# Reading a nanobody interface, mutant by mutant

The starting design is a 124-residue nanobody (VHH) set against a helical surface of a lysozyme inhibitor LprI-like N-terminal domain-containing protein from Pseudomonas. All structures here are computed, and every effect on binding reflects a model's judgment of the interface, with nothing measured.

Target: MMRCLAVLCAVVFSLHASAEDKYSAEYDACVEKSEGITSNLNDCNSKELALQNTRLNESYKAAIGALSDEQKTQLRDAQRLWVKYRDANCFMYYHFSGGTMDQINGAGCMLTMTIDRTEELKWFAETGE

Starting nanobody: QVQLQESGGGLVQPGGSLRLSCAASGRTAVFYTTGWFRQAPGKGREFVASITNVRGDTDYTDSVKGRFTISRDNAKNTMYLQMNNLKPEDTATYYCARHNWDLDTPDEEWYDHWGQGTQVTVSS

Numbering runs sequentially along each chain, without an antibody scheme. In CDR1, R27 rests on the target's F91, V30 on Y94, and F31 on L49, N53 and M110. R55 in CDR2 hydrogen-bonds to the target's T54. From CDR3, W101 and W110 cover the surface around the target's Y60, Q79 and V83, while D107, E109 and D112 meet its basic patch of R76, R80 and K84.

All mutations are in the nanobody. Each mutant is built on and compared with the template, the best design so far.

## The rim

What happens with D112Y, in CDR3?

Prediction: The mutant binds more weakly. D112 forms salt bridges with the target's R80 and K84, whereas with Y112 the model cannot place the nanobody reliably. Losing a negative charge beside these basic residues is a plausible cause. D112 stays.

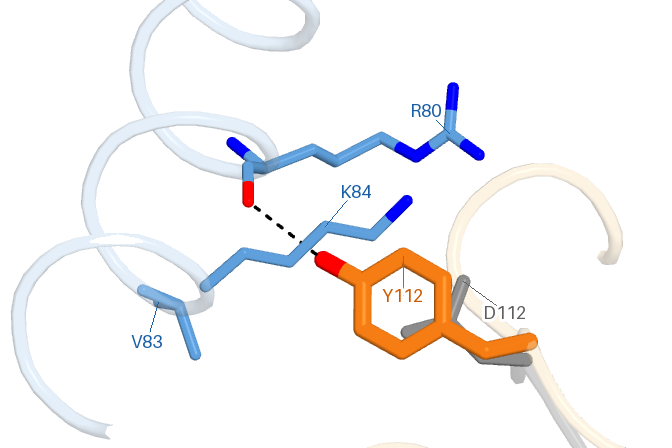
D112Y near the target's R80, V83 and K84, with the old side chain gray, the new one orange and target residues blue. In every panel, a dashed line is a polar contact in that particular model; the text follows the consensus of the predictions, so the two can differ.

How does D104E, also in CDR3, fare?

Prediction: It is tolerated, with essentially no change. D104 only grazes the target's K61, and the longer glutamate reaches it to form a salt bridge. Water may compete away much of that pairing's benefit. The template keeps D104.

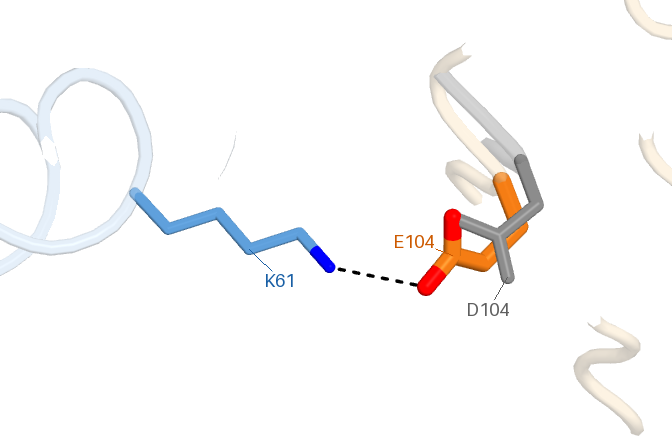
D104E beside the target's K61.

What does V54I do in CDR2?

Prediction: Affinity is expected to stay about the same. V54 brushes the target's A50, and I54 has no lasting contact, so this position seems to contribute little. The template is unchanged.

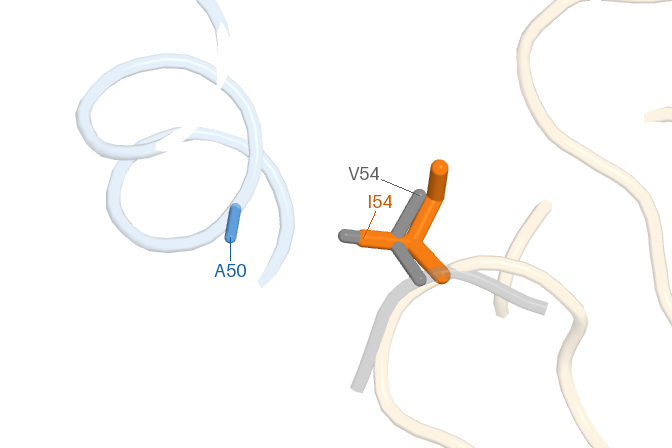
V54I near the target's A50.

## Around the target's D87 and Y94

What follows from F31I/N100L, spanning CDR1 and CDR3?

Prediction: The pair is advantageous. I31 keeps the phenylalanine's contacts with the target's L49 and M110, though here not N53. N100 only skims the target's V83, R86 and D87, whereas L100 lies against K84 and D87, plausibly using their nonpolar carbons.

The nanobody's R27 also gains a salt bridge to the target's D87 and a hydrogen bond to its backbone, while the D107–R76 and D112–R80 salt bridges from nanobody to target disappear. This mutant cannot divide the credit between its mutations, and both enter the template.

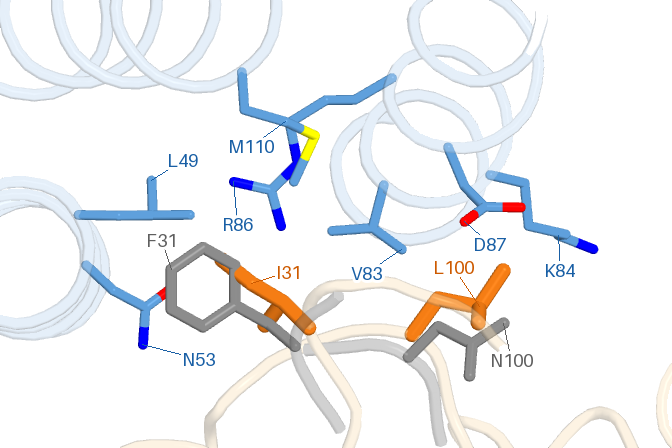
F31I/N100L among the target's L49, N53, V83, K84, R86, D87 and M110.

What about A29S, in CDR1?

Prediction: The mutation is expected to enhance affinity. Alanine hardly reaches the target's D87, but serine hydrogen-bonds to it, and the nanobody's D107 recovers its salt bridge with R76. A hydroxyl offers the carboxylate a partner for very little added bulk, which probably explains the gain. S29 joins the template.

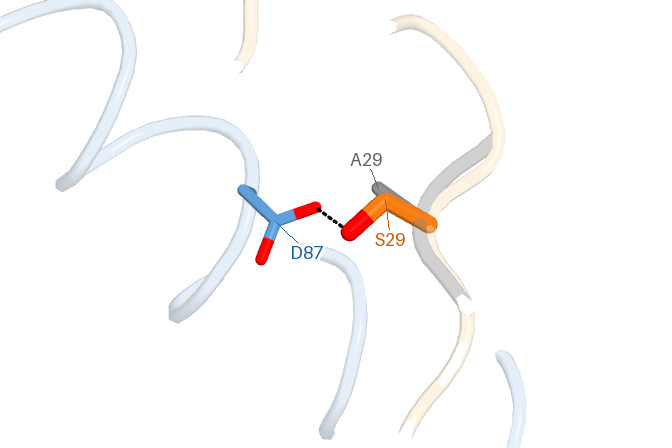
A29S beside the target's D87.

How does the neighboring V30L compare?

Prediction: This mutant binds more weakly. Both side chains rest on the target's Y94, and the nanobody's E109 gains contact with R76. However, I31, which in this template does reach the target's N53, loses that contact. The longer leucine may nudge the loop out of position, so V30 is retained.

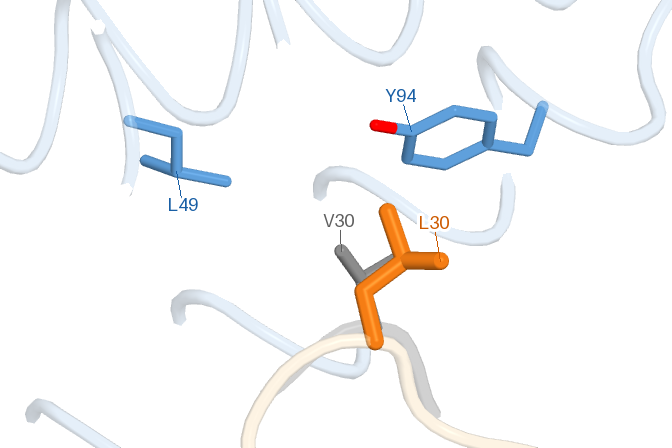
V30L with the target's L49 and Y94.

What comes of S29N/V30I?

Prediction: The combination is damaging. N29 gives up serine's hydrogen bond and scarcely meets the target's D87, while I30 keeps Y94 and adds M110. The missing bond is a reasonable suspect, but neither mutation is isolated and neither is kept.

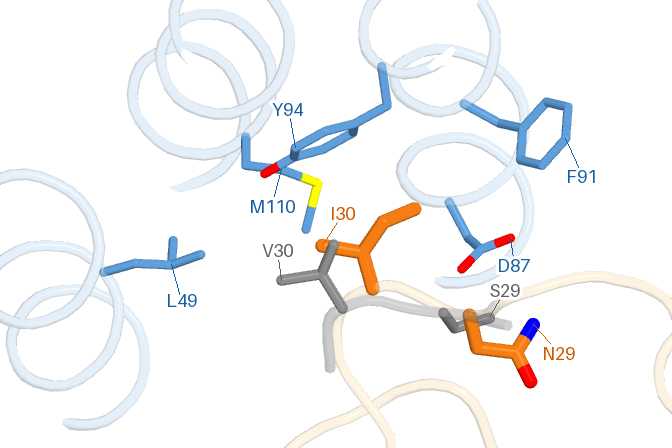
S29N/V30I near the target's L49, D87, F91, Y94 and M110.

And V30I/L100N?

Prediction: Affinity is expected to fall sharply. In the template, V30 touches the target's Y94 and L100 lies on K84 and D87, but the mutant has no dependable binding pose to inspect. Both I30 and N100 have appeared in designs that dock, so the cause may lie in their combination or surroundings. The template stands.

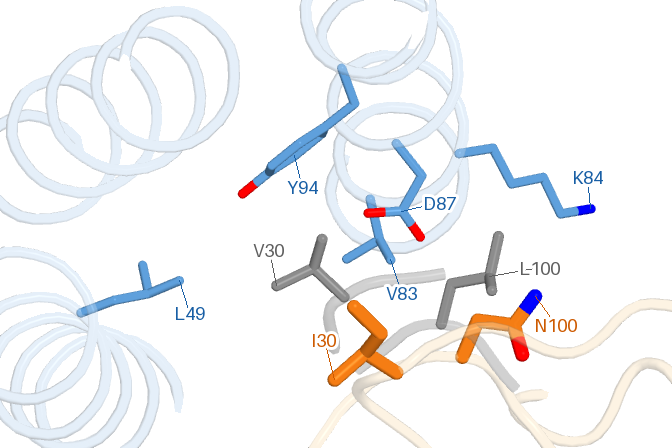
V30I/L100N with the target's L49, V83, K84, D87 and Y94.

## CDR3 along the helices

What does E109D change?

Prediction: It is tolerated, making no real difference. Like glutamate, aspartate forms a salt bridge with the target's R76 and a backbone hydrogen bond to R80. Either length of acid apparently serves, and E109 remains.

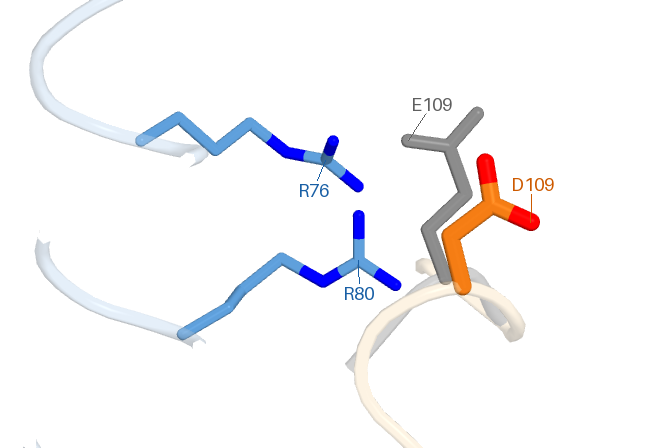
E109D facing the target's R76 and R80.

What is the effect of W101S?

Prediction: The mutant binds far more tightly. W101 hydrogen-bonds to the target's N53 and N57 and lies against L56, N57, Y60, Q79 and V83, of which serine keeps only V83.

The neighbors move in, however. The nanobody's L103 settles on the target's N57 and Y60, and D102 trades its backbone hydrogen bond to N57 for another hydrogen bond to that residue, while V54 leaves A50. The tryptophan, for all its contacts, may have been preventing a better fit of the whole loop. S101 is carried forward.

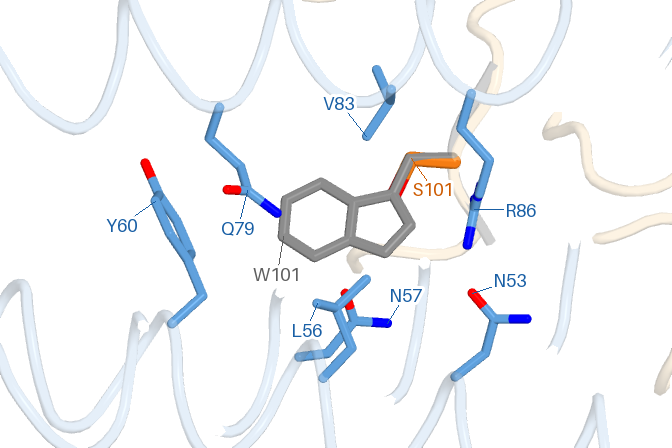
W101S among the target's N53, L56, N57, Y60, Q79, V83 and R86.

How does L103M fare in the same loop?

Prediction: It is strongly damaging. L103 lies against the target's N57, Y60 and K61. Methionine loses K61, and the nanobody's D102 loses its hydrogen bond to N57. Branched leucine perhaps steadies the loop in a way that flexible methionine cannot, and it stays.

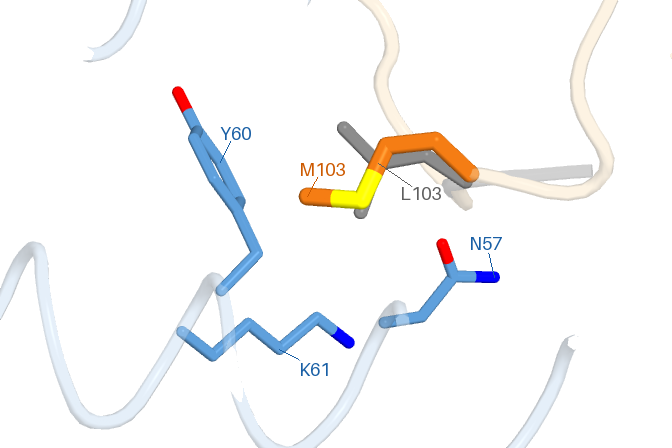
L103M against the target's N57, Y60 and K61.

## The CDR1 face

What happens with V30I/I31F?

Prediction: The pair is expected to reduce affinity greatly. V30 now touches the target's Y94 and M110, but I30 holds no stable contact. Of I31's partners, L49, N53 and M110, F31 keeps only L49. The nanobody's R27 also lets go of the target's D87 and F91.

New CDR3 contacts, including a salt bridge from D104 to the target's K61, do not make up the loss. CDR1 appears displaced, though this mutant cannot show which mutation is responsible. Neither is kept.

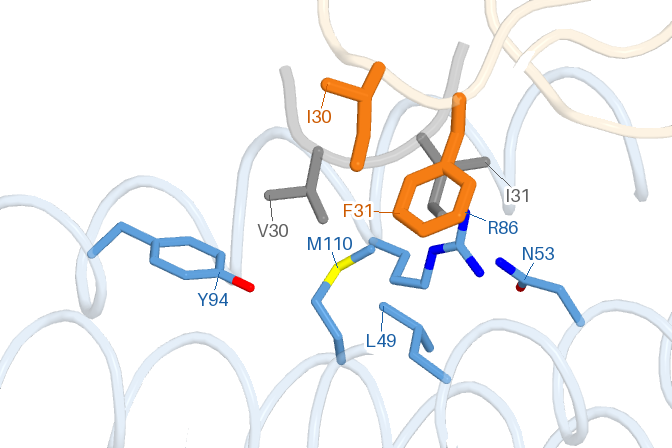
V30I/I31F near the target's L49, N53, R86, Y94 and M110.

What does S29R bring?

Prediction: Binding is much weaker. Arginine replaces serine's hydrogen bond to the target's D87 with a salt bridge, but the nanobody's R27 loses both D87 and F91. The new arginine seems to displace the existing one, and added salt bridges to the target's K61 and R80 do not compensate. S29 remains.

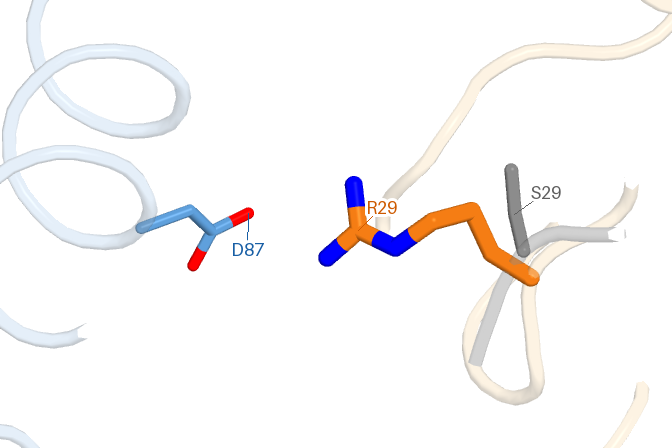
S29R at the target's D87, with the old binder superimposed on the new pose.

How about I31W?

Prediction: This mutation is severely damaging. Tryptophan keeps the target's L49 and reaches A50, but gives up N53 and M110. Again R27 leaves the target's D87 and F91, while D102 and D104 gain bonds to its N57 and K61. The large ring probably forces CDR1 out of place, and I31 stays.

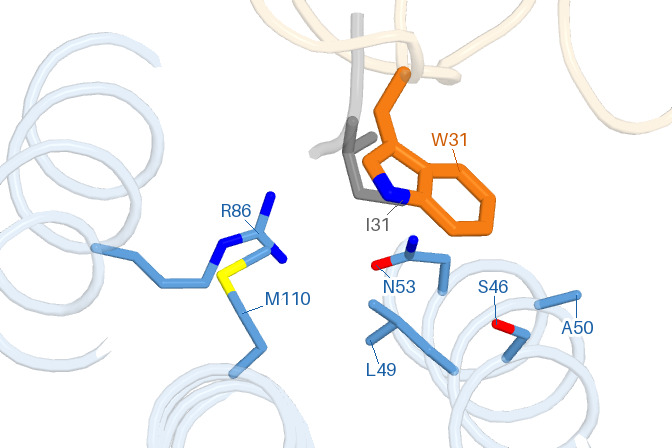
I31W among the target's S46, L49, A50, N53, R86 and M110.

And I31F by itself?

Prediction: The mutant binds far more weakly. Like tryptophan, phenylalanine touches the target's L49 and A50 in place of isoleucine's L49, N53 and M110, and R27 loses D87 and F91. Restoring the original aromatic is therefore enough to do harm in this template without V30I, probably through a poor fit of the ring. The template keeps I31.

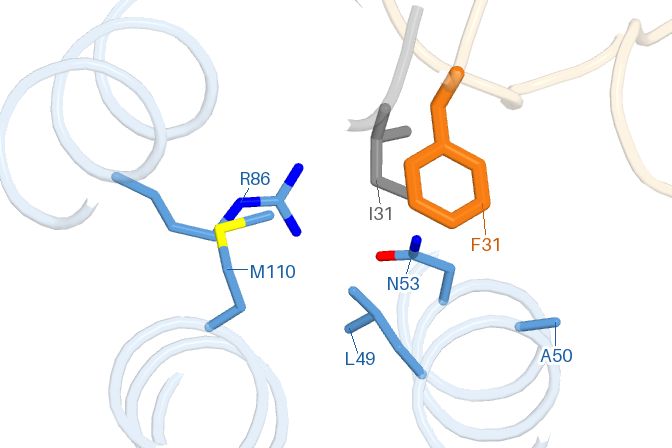
I31F among the target's L49, A50, N53, R86 and M110.

## What the target wants

The best design carries A29S/F31I/N100L/W101S. It has a confidently modelled interface and is predicted to bind far more tightly than the start.

Best design: QVQLQESGGGLVQPGGSLRLSCAASGRTSVIYTTGWFRQAPGKGREFVASITNVRGDTDYTDSVKGRFTISRDNAKNTMYLQMNNLKPEDTATYYCARHLSDLDTPDEEWYDHWGQGTQVTVSS

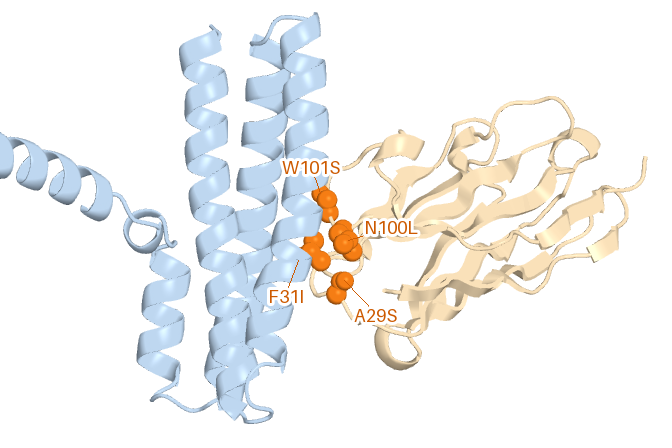
The whole final complex, with the target pale blue, the binder pale orange and side chains that differ from the start as orange spheres.

In CDR1, the predictions favor R27 on the target's D87 and F91, with a small hydrogen-bonding serine at 29 sharing D87. They favor compact, branched side chains next: V30 on the target's Y94 and M110, and I31 on L49, N53 and M110.

In CDR3, the favored arrangement has L100 against the target's K84 and D87, then a small residue at 101, with D102 bonding to N57 and L103 covering N57, Y60 and K61. The nanobody's W110 and R55, never varied, retain their contacts. Acids at 107, 109 and 112 complement the target's basic patch, with either acid tolerated at 109.

The predictions argue against aromatics at 31, tryptophan at 101, arginine at 29, leucine at 30, methionine at 103 and tyrosine at 112. Above all, they favor a fit that keeps both loops seated over an extra salt bridge or a larger side chain.